Designing a nanobody against glycerol dehydratase

The target was glycerol dehydratase from Clostridium, possibly a single domain of it: MINHYLDKPAIVIYKNKDIKNVVDFDELLWGIEEENIPCRVDIKDEKSAEKLAYKAAQDSKLGIGIGIGNDNRLVITHSKLNFGETLFDVDLERDVYILRNLGSNAARIVKGVPLKKYKD

The starting nanobody, numbered sequentially rather than by an antibody scheme: QVQLVESGGGLVQAGGSLRLSCTASGRTSSILVMAWFRQAPGKEREFLATVFWSDGSTYYMDSVKGRFTISRDKGKNTVYLQMDSLKPEDTAVYYCTAMLLTPSGESYWGQGTQVTVSS

Backbone model:
């Protein structure tokens, strides 16, 4: 049996299995969804947001990976970047408005359109 | 700054084909992605397809999948949109975009090229 789920173009989000309190996570997803770019989420054992994001970007046919780690970070990266290089790296417990715009920005990178302001 | 110039638009009969080009000039070394949009009269701009610059991977909206093909030539800093099986509802101004891989996410639009599909 072949897992066709992994063959579809999508922004890939890898989330550590032990992280809780996902209210801000829904805002991230809604940000992506409002831009009409597909995404998928999988749960992983890996604790590091940076490692999760790196692997997610490699697995994404759109080249965009998001890692949500037990290190309390959210990292967004691109498959063109080397490990250790990121597009966004933020504290997961920040304002929900930041996460909505970060989700939108992940999708906007795919579309090649201007990014929303997400912090100050 | 990056400048984008589209070309290849024109008048074509339904069922026909056109190939659009969009050439980037200026500070192009950090292009991450180029994409095509269109805007029909009285409608909002519609995203169609994107190509990632480094590896040429692509994504298409369902409305054009199977009929349109996006591709790029890195040596010419040019993205193409091959449009086949054209329909009158494909009539629009077609725009290309480019985004740079920078912290600010600089993004640029071309001036547009008109495509008119007659029945």
């Amino acid at each position: 049996m072949i897992n066709h789920y992994l063959d579809k173009p999508a922004i890939v989000i890898y989330k550590n299995k032990d992280i809780k309190n996902v209210v801000d996570f829904d805002e991230l997803l809604w940000g992506i969804e409002e831009e009409n770019i597909p995404c998928r989420v999988d749960i992983k054992d890996e604790k590091s947001a940076e490692k999760l994001a790196y692997k997610a970007a490699q697995d994404s046919k759109l080249g965009i990976g998001i890692g949500i780690g037990n290190d309390n970070r959210l990292v967004i990266t691109h498959s063109k970047l080397n490990f250790g290089e990121t597009l966004f790296d933020v504290d997961l417990e920040r304002d929900v408005y930041i996460l909505r715009n970060l989700g939108s920005n992940a999708a906007r990178i795919v579309k090649g359109v201007p990014l929303k302001k997400y912090k100050d | 700054q990056v400048q984008l110039v589209e070309s290849g638009g024109g008048l074509v009969q339904a069922g026909g084909s056109l190939r659009l080009s969009c050439t980037a000039s200026g500070r192009t070394s950090s292009i991450l992605v180029m994409a095509w949009f269109r805007q029909a009269p009285g409608k909002e701009r519609e995203f169609l397809a994107t190509v990632f610059w480094s590896d040429g991977s692509t994504y298409y909206m369902d409305s054009v999948k199977g009929r349109f093909t996006i591709s790029r030539d890195k040596g010419k800093n040019t993205v193409y949109l091959q449009m086949d099986s054209l329909k009158p509802e494909d009539t629009a101004v077609y725009y290309c975009t480019a985004m740079l891989l920078t912290p600010s996410g600089e993004s640029y639009w071309g001036q547009g090229t008109q495509v008119t599909v007659s029945s």

All structures and binding outcomes here were computed, not measured.

1. The first mutant carried T97Y in CDR3, where threonine had hydrogen-bonded to the backbone of target K111. It came out far behind the starting design, our first reference, in the prediction. No reliable binding mode emerged, perhaps because an aromatic ring could not fit so near the target's main chain.

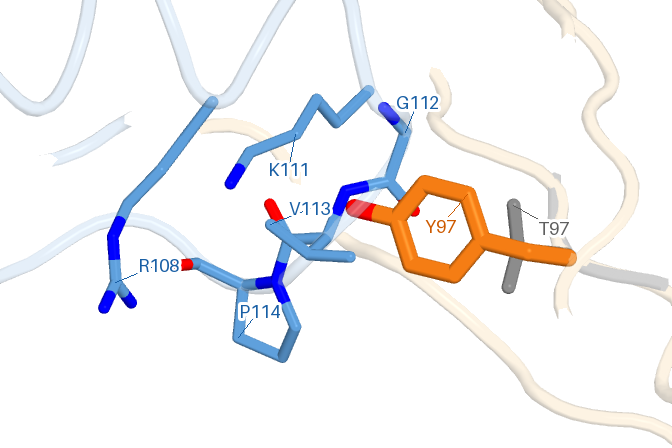
T97Y overlaid on the reference pose near target K111 and G112, with the old side chain gray, the new one orange and target residues blue. The close-ups each come from a single predicted structure, whose polar contacts are dashed; only those that persist from model to model count as bonds in the text.

2. T50D in CDR2 was paired with G105S in CDR3. T50 had rested on target V110 and hydrogen-bonded to its backbone, while G105 had grazed target L115. The pair was predicted to be very harmful, and its placement was uncertain. Burying a charge beside valine may have been costly, though neither mutation was tested alone.

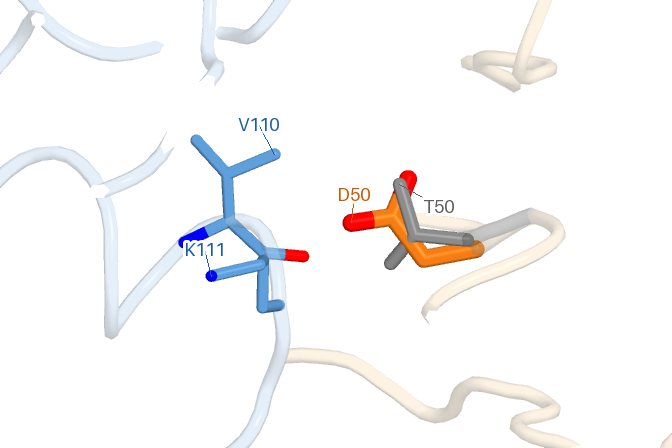
T50D overlaid on the reference pose, with target V110 and K111.

3. Next came I31L in CDR1 and Y59T in CDR2. I31 had no lasting contact, whereas Y59 had lain across target P9, I37, P38 and L62. Predicted binding fell sharply, with no dependable pose. The likelier cause was Y59T, since threonine could hardly cover that broad nonpolar patch.

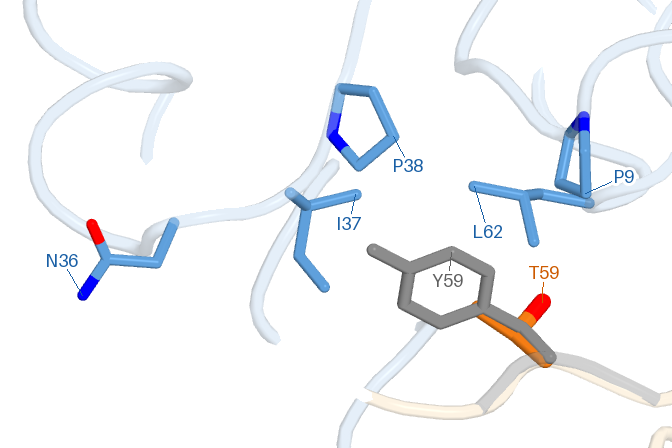
Y59T overlaid on the reference pose, with target P9, I37, P38 and L62.

4. L101I altered a CDR3 leucine that had leaned on target L81. It was expected to reduce affinity, and the complex could not be modelled with confidence. Isoleucine is just as greasy but branches nearer the backbone, so shape probably mattered here.

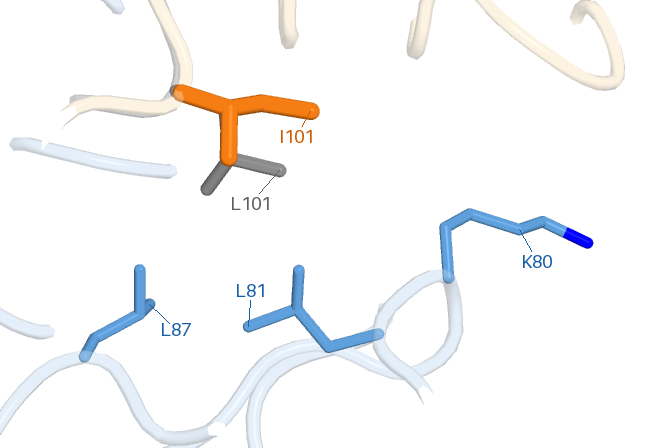
L101I beside target K80, L81 and L87.

5. A35E changed a CDR1 alanine at the edge of target K111, and L101D replaced the leucine against target L81. Together they were predicted to diminish binding greatly. No trustworthy pose remained, but aspartate seemed a poor partner for leucine, and glutamate may have been cramped.

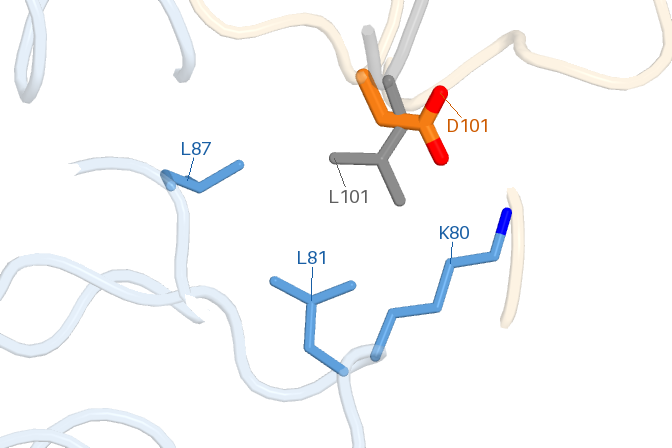
L101D overlaid on the reference pose, with target K80, L81 and L87.

6. A35I and G105R enlarged two residues that had only brushed target K111 and L115, respectively. This mutant trailed the reference by a wide predicted margin and found no convincing placement. Crowding at binder position 35 or a charge beside the target's leucines could have been responsible.

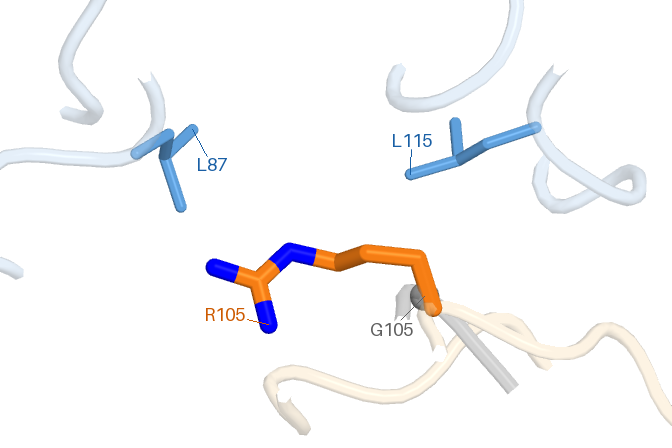
G105R overlaid on the reference pose, with target L87 and L115.

7. S104A and S107T both lay in CDR3. S104 had skimmed target L115, while S107 had hydrogen-bonded to the backbone of target G112 and sat against V113 and P114. The combination was predicted to be harmful. With the pose in doubt, contacts offered no explanation.

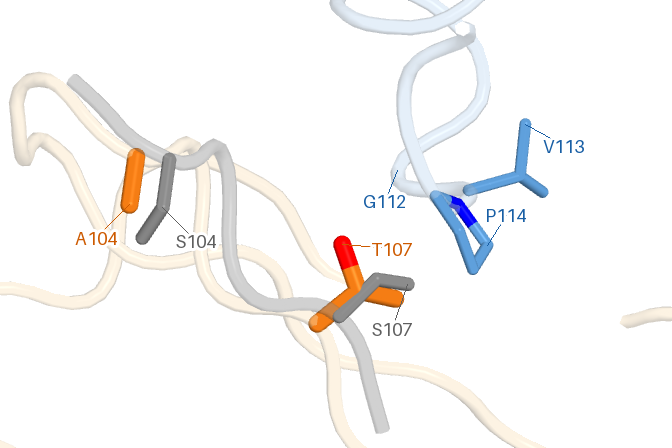
S107T and S104A, with target G112, V113 and P114.

8. G105W put tryptophan in place of the glycine that had grazed target L115. It was predicted to boost binding and became the reference. The new ring lay against target L87, I109 and L115, and binder S54 gained a hydrogen bond to target K80. Covering a hydrophobic patch that glycine had left open probably explained the gain.

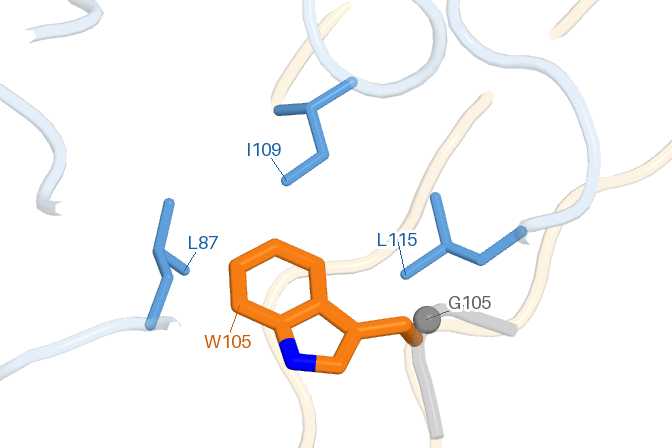
G105W beside target L87, I109 and L115.

9. S107T was tried alone on this reference, whose serine contacted target V113 and P114. It came out behind in the prediction. Threonine kept those contacts, but the bond from binder S54 to target K80 vanished, and binder T97 switched its backbone partner from target K111 to G112. The extra methyl group may have nudged the interface out of place.

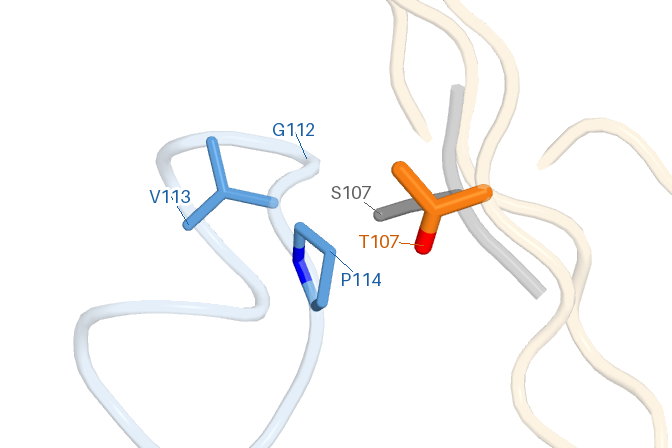
S107T beside target G112, V113 and P114.

10. F52L in CDR2 was combined with T97P. F52 had pressed against target L62 and H78, and T97 had bonded to the backbone of target K111. The pair was expected to enhance affinity greatly and joined G105W in the reference. L52 only skirted target K61, L62, G63, H78 and S79, and P97 lightly met K111 and G112. Binder L32 and L101 gained contact with target K80, while binder S54 lost its bond to it. The nanobody may have settled more comfortably, but the contacts did not clearly explain the gain, and neither mutation could be credited alone.

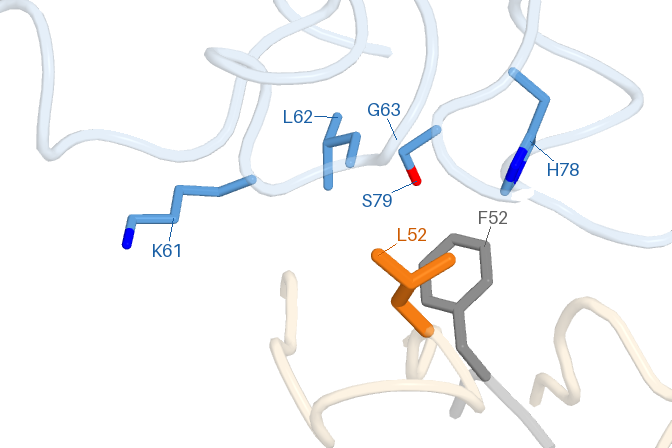
F52L beside target K61, L62, G63, H78 and S79.

11. S30A changed a CDR1 residue without a stable contact, and L101Y replaced the leucine now resting on target K80 and L81. The mutant was predicted to diminish binding. Y101 kept target L81 and reached L87 but left K80, which instead grazed binder A30 and bonded to the backbone of binder S29. These new contacts may not have made up for leucine's fit.

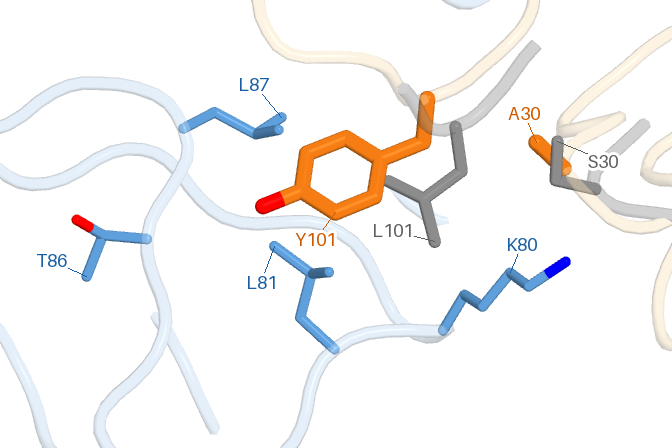
L101Y and S30A, with target K80, L81 and L87.

12. L32F in CDR1 came with S107A. L32 had nestled against target H78 and K80, and S107, in this reference, bonded to the backbone of target G112. The predicted result was very harmful. F32 moved to target I109, while A107 kept V113 and P114 but lacked the hydroxyl for the bond. Either loss could have mattered, and a new contact between binder M99 and target V113 did not compensate.

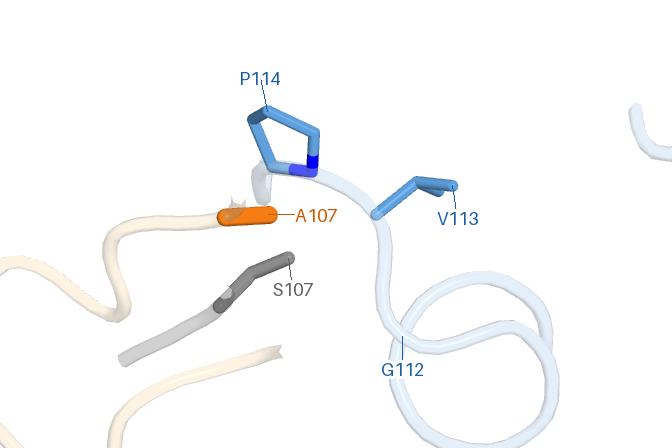
S107A beside target G112, V113 and P114.

13. L32Y and V33A changed the leucine on target H78 and K80 and its neighbor, which had lightly touched target I109, V110 and G112. The mutant landed far behind in the prediction and adopted a different pose. Y32 lay on target I109 and bonded to its backbone, while A33 merely grazed G112. The ring may have been too large for leucine's site.

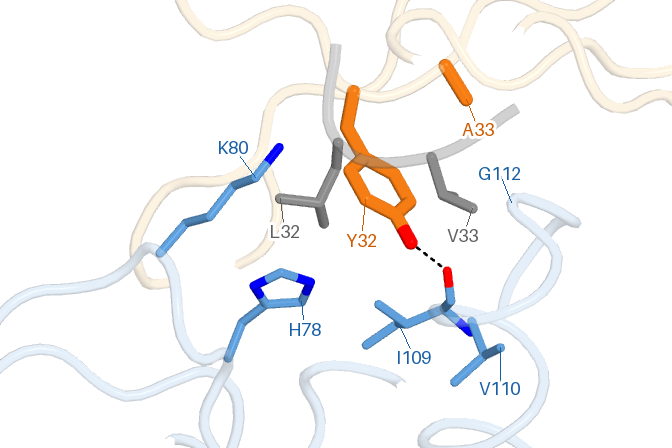
L32Y and V33A, with target H78, K80, I109, V110 and G112.

14. Y59D replaced the tyrosine covering target P9, I37 and P38. It was expected to reduce affinity severely and gave no credible pose. Like threonine earlier, aspartate probably offered too little surface for this patch, and it added a charge.

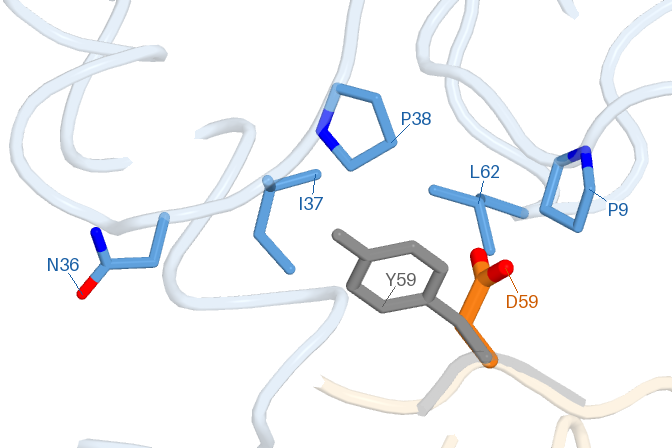
Y59D overlaid on the reference pose, with target P9, I37 and P38.

15. L32E put an acid where leucine had met target H78 and K80. Predicted binding dropped steeply. E32 kept H78 but lost K80 rather than forming a salt bridge, although binder M99 picked up target V113. The site seemed to prefer a nonpolar fit to an opposite charge.

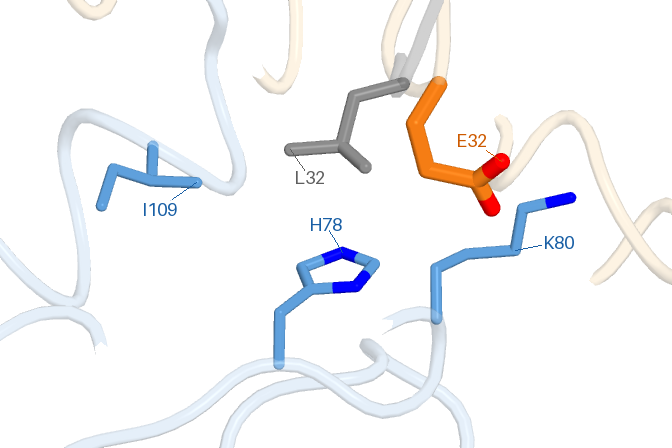
L32E beside target H78, K80 and I109.

16. P97Y replaced the proline lightly touching target K111 and G112. It was predicted to be very harmful, leaving the pose unresolved. Tyrosine had now lost to both threonine and proline, suggesting that only a compact residue fitted.

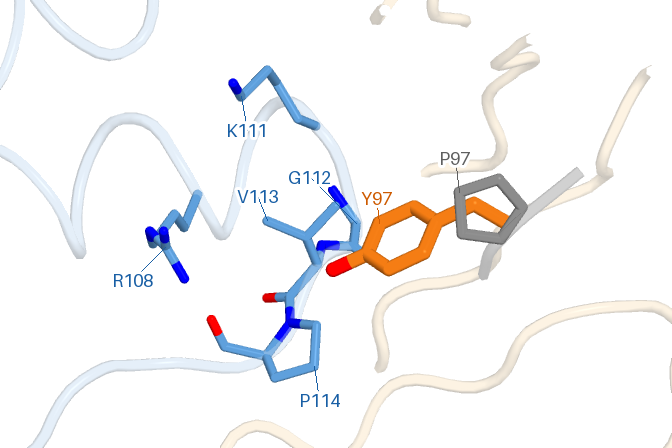
P97Y overlaid on the reference pose, with target K111 and G112.

17. L32Y alone again changed the leucine against target H78 and K80. It came out far behind in the prediction, with no firm placement. Tyrosine was thus unfavorable even without V33A, plausibly because of its bulk.

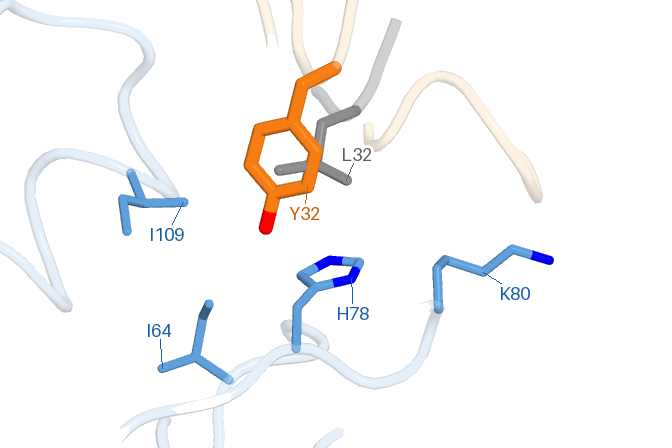
L32Y beside target H78, K80 and I109.

The best design was mutant 10, carrying F52L, T97P and G105W. It came out far ahead of the start in the prediction, with a confidently modelled interface: QVQLVESGGGLVQAGGSLRLSCTASGRTSSILVMAWFRQAPGKEREFLATVLWSDGSTYYMDSVKGRFTISRDKGKNTVYLQMDSLKPEDTAVYYCPAMLLTPSWESYWGQGTQVTVSS

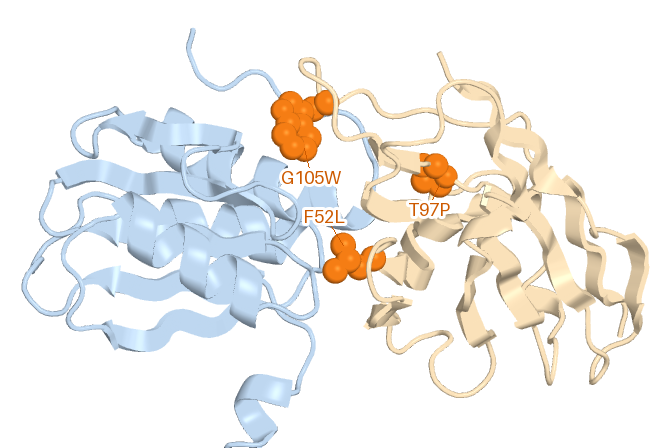
The final complex, with the target pale blue, the nanobody pale orange and the side chains changed from the start as orange spheres.

The predictions favored well-fitted hydrophobic side chains on this target. The preferred binder residues were tryptophan at 105 over target L87 and L115, tyrosine at 59 across target P9, I37 and P38, leucine at 32 against target H78 and K80, and leucine at 101 against target K80 and L81. Small hydroxyl residues, binder T50 and S107, bonded to the target backbone at V110 and G112. Binder F37, F47, M99 and W109 completed the cover of the target's I109 to V113 stretch but were never varied.

The predictions also favored leucine at binder position 52 with proline at 97, tested only as a pair. They argued against aromatic rings at binder positions 32 and 97, acids in place of L32 or Y59, and even the conservative swaps L101I and S107T. Extra bulk was predicted to pay off where an open hydrophobic patch lay ready to receive it.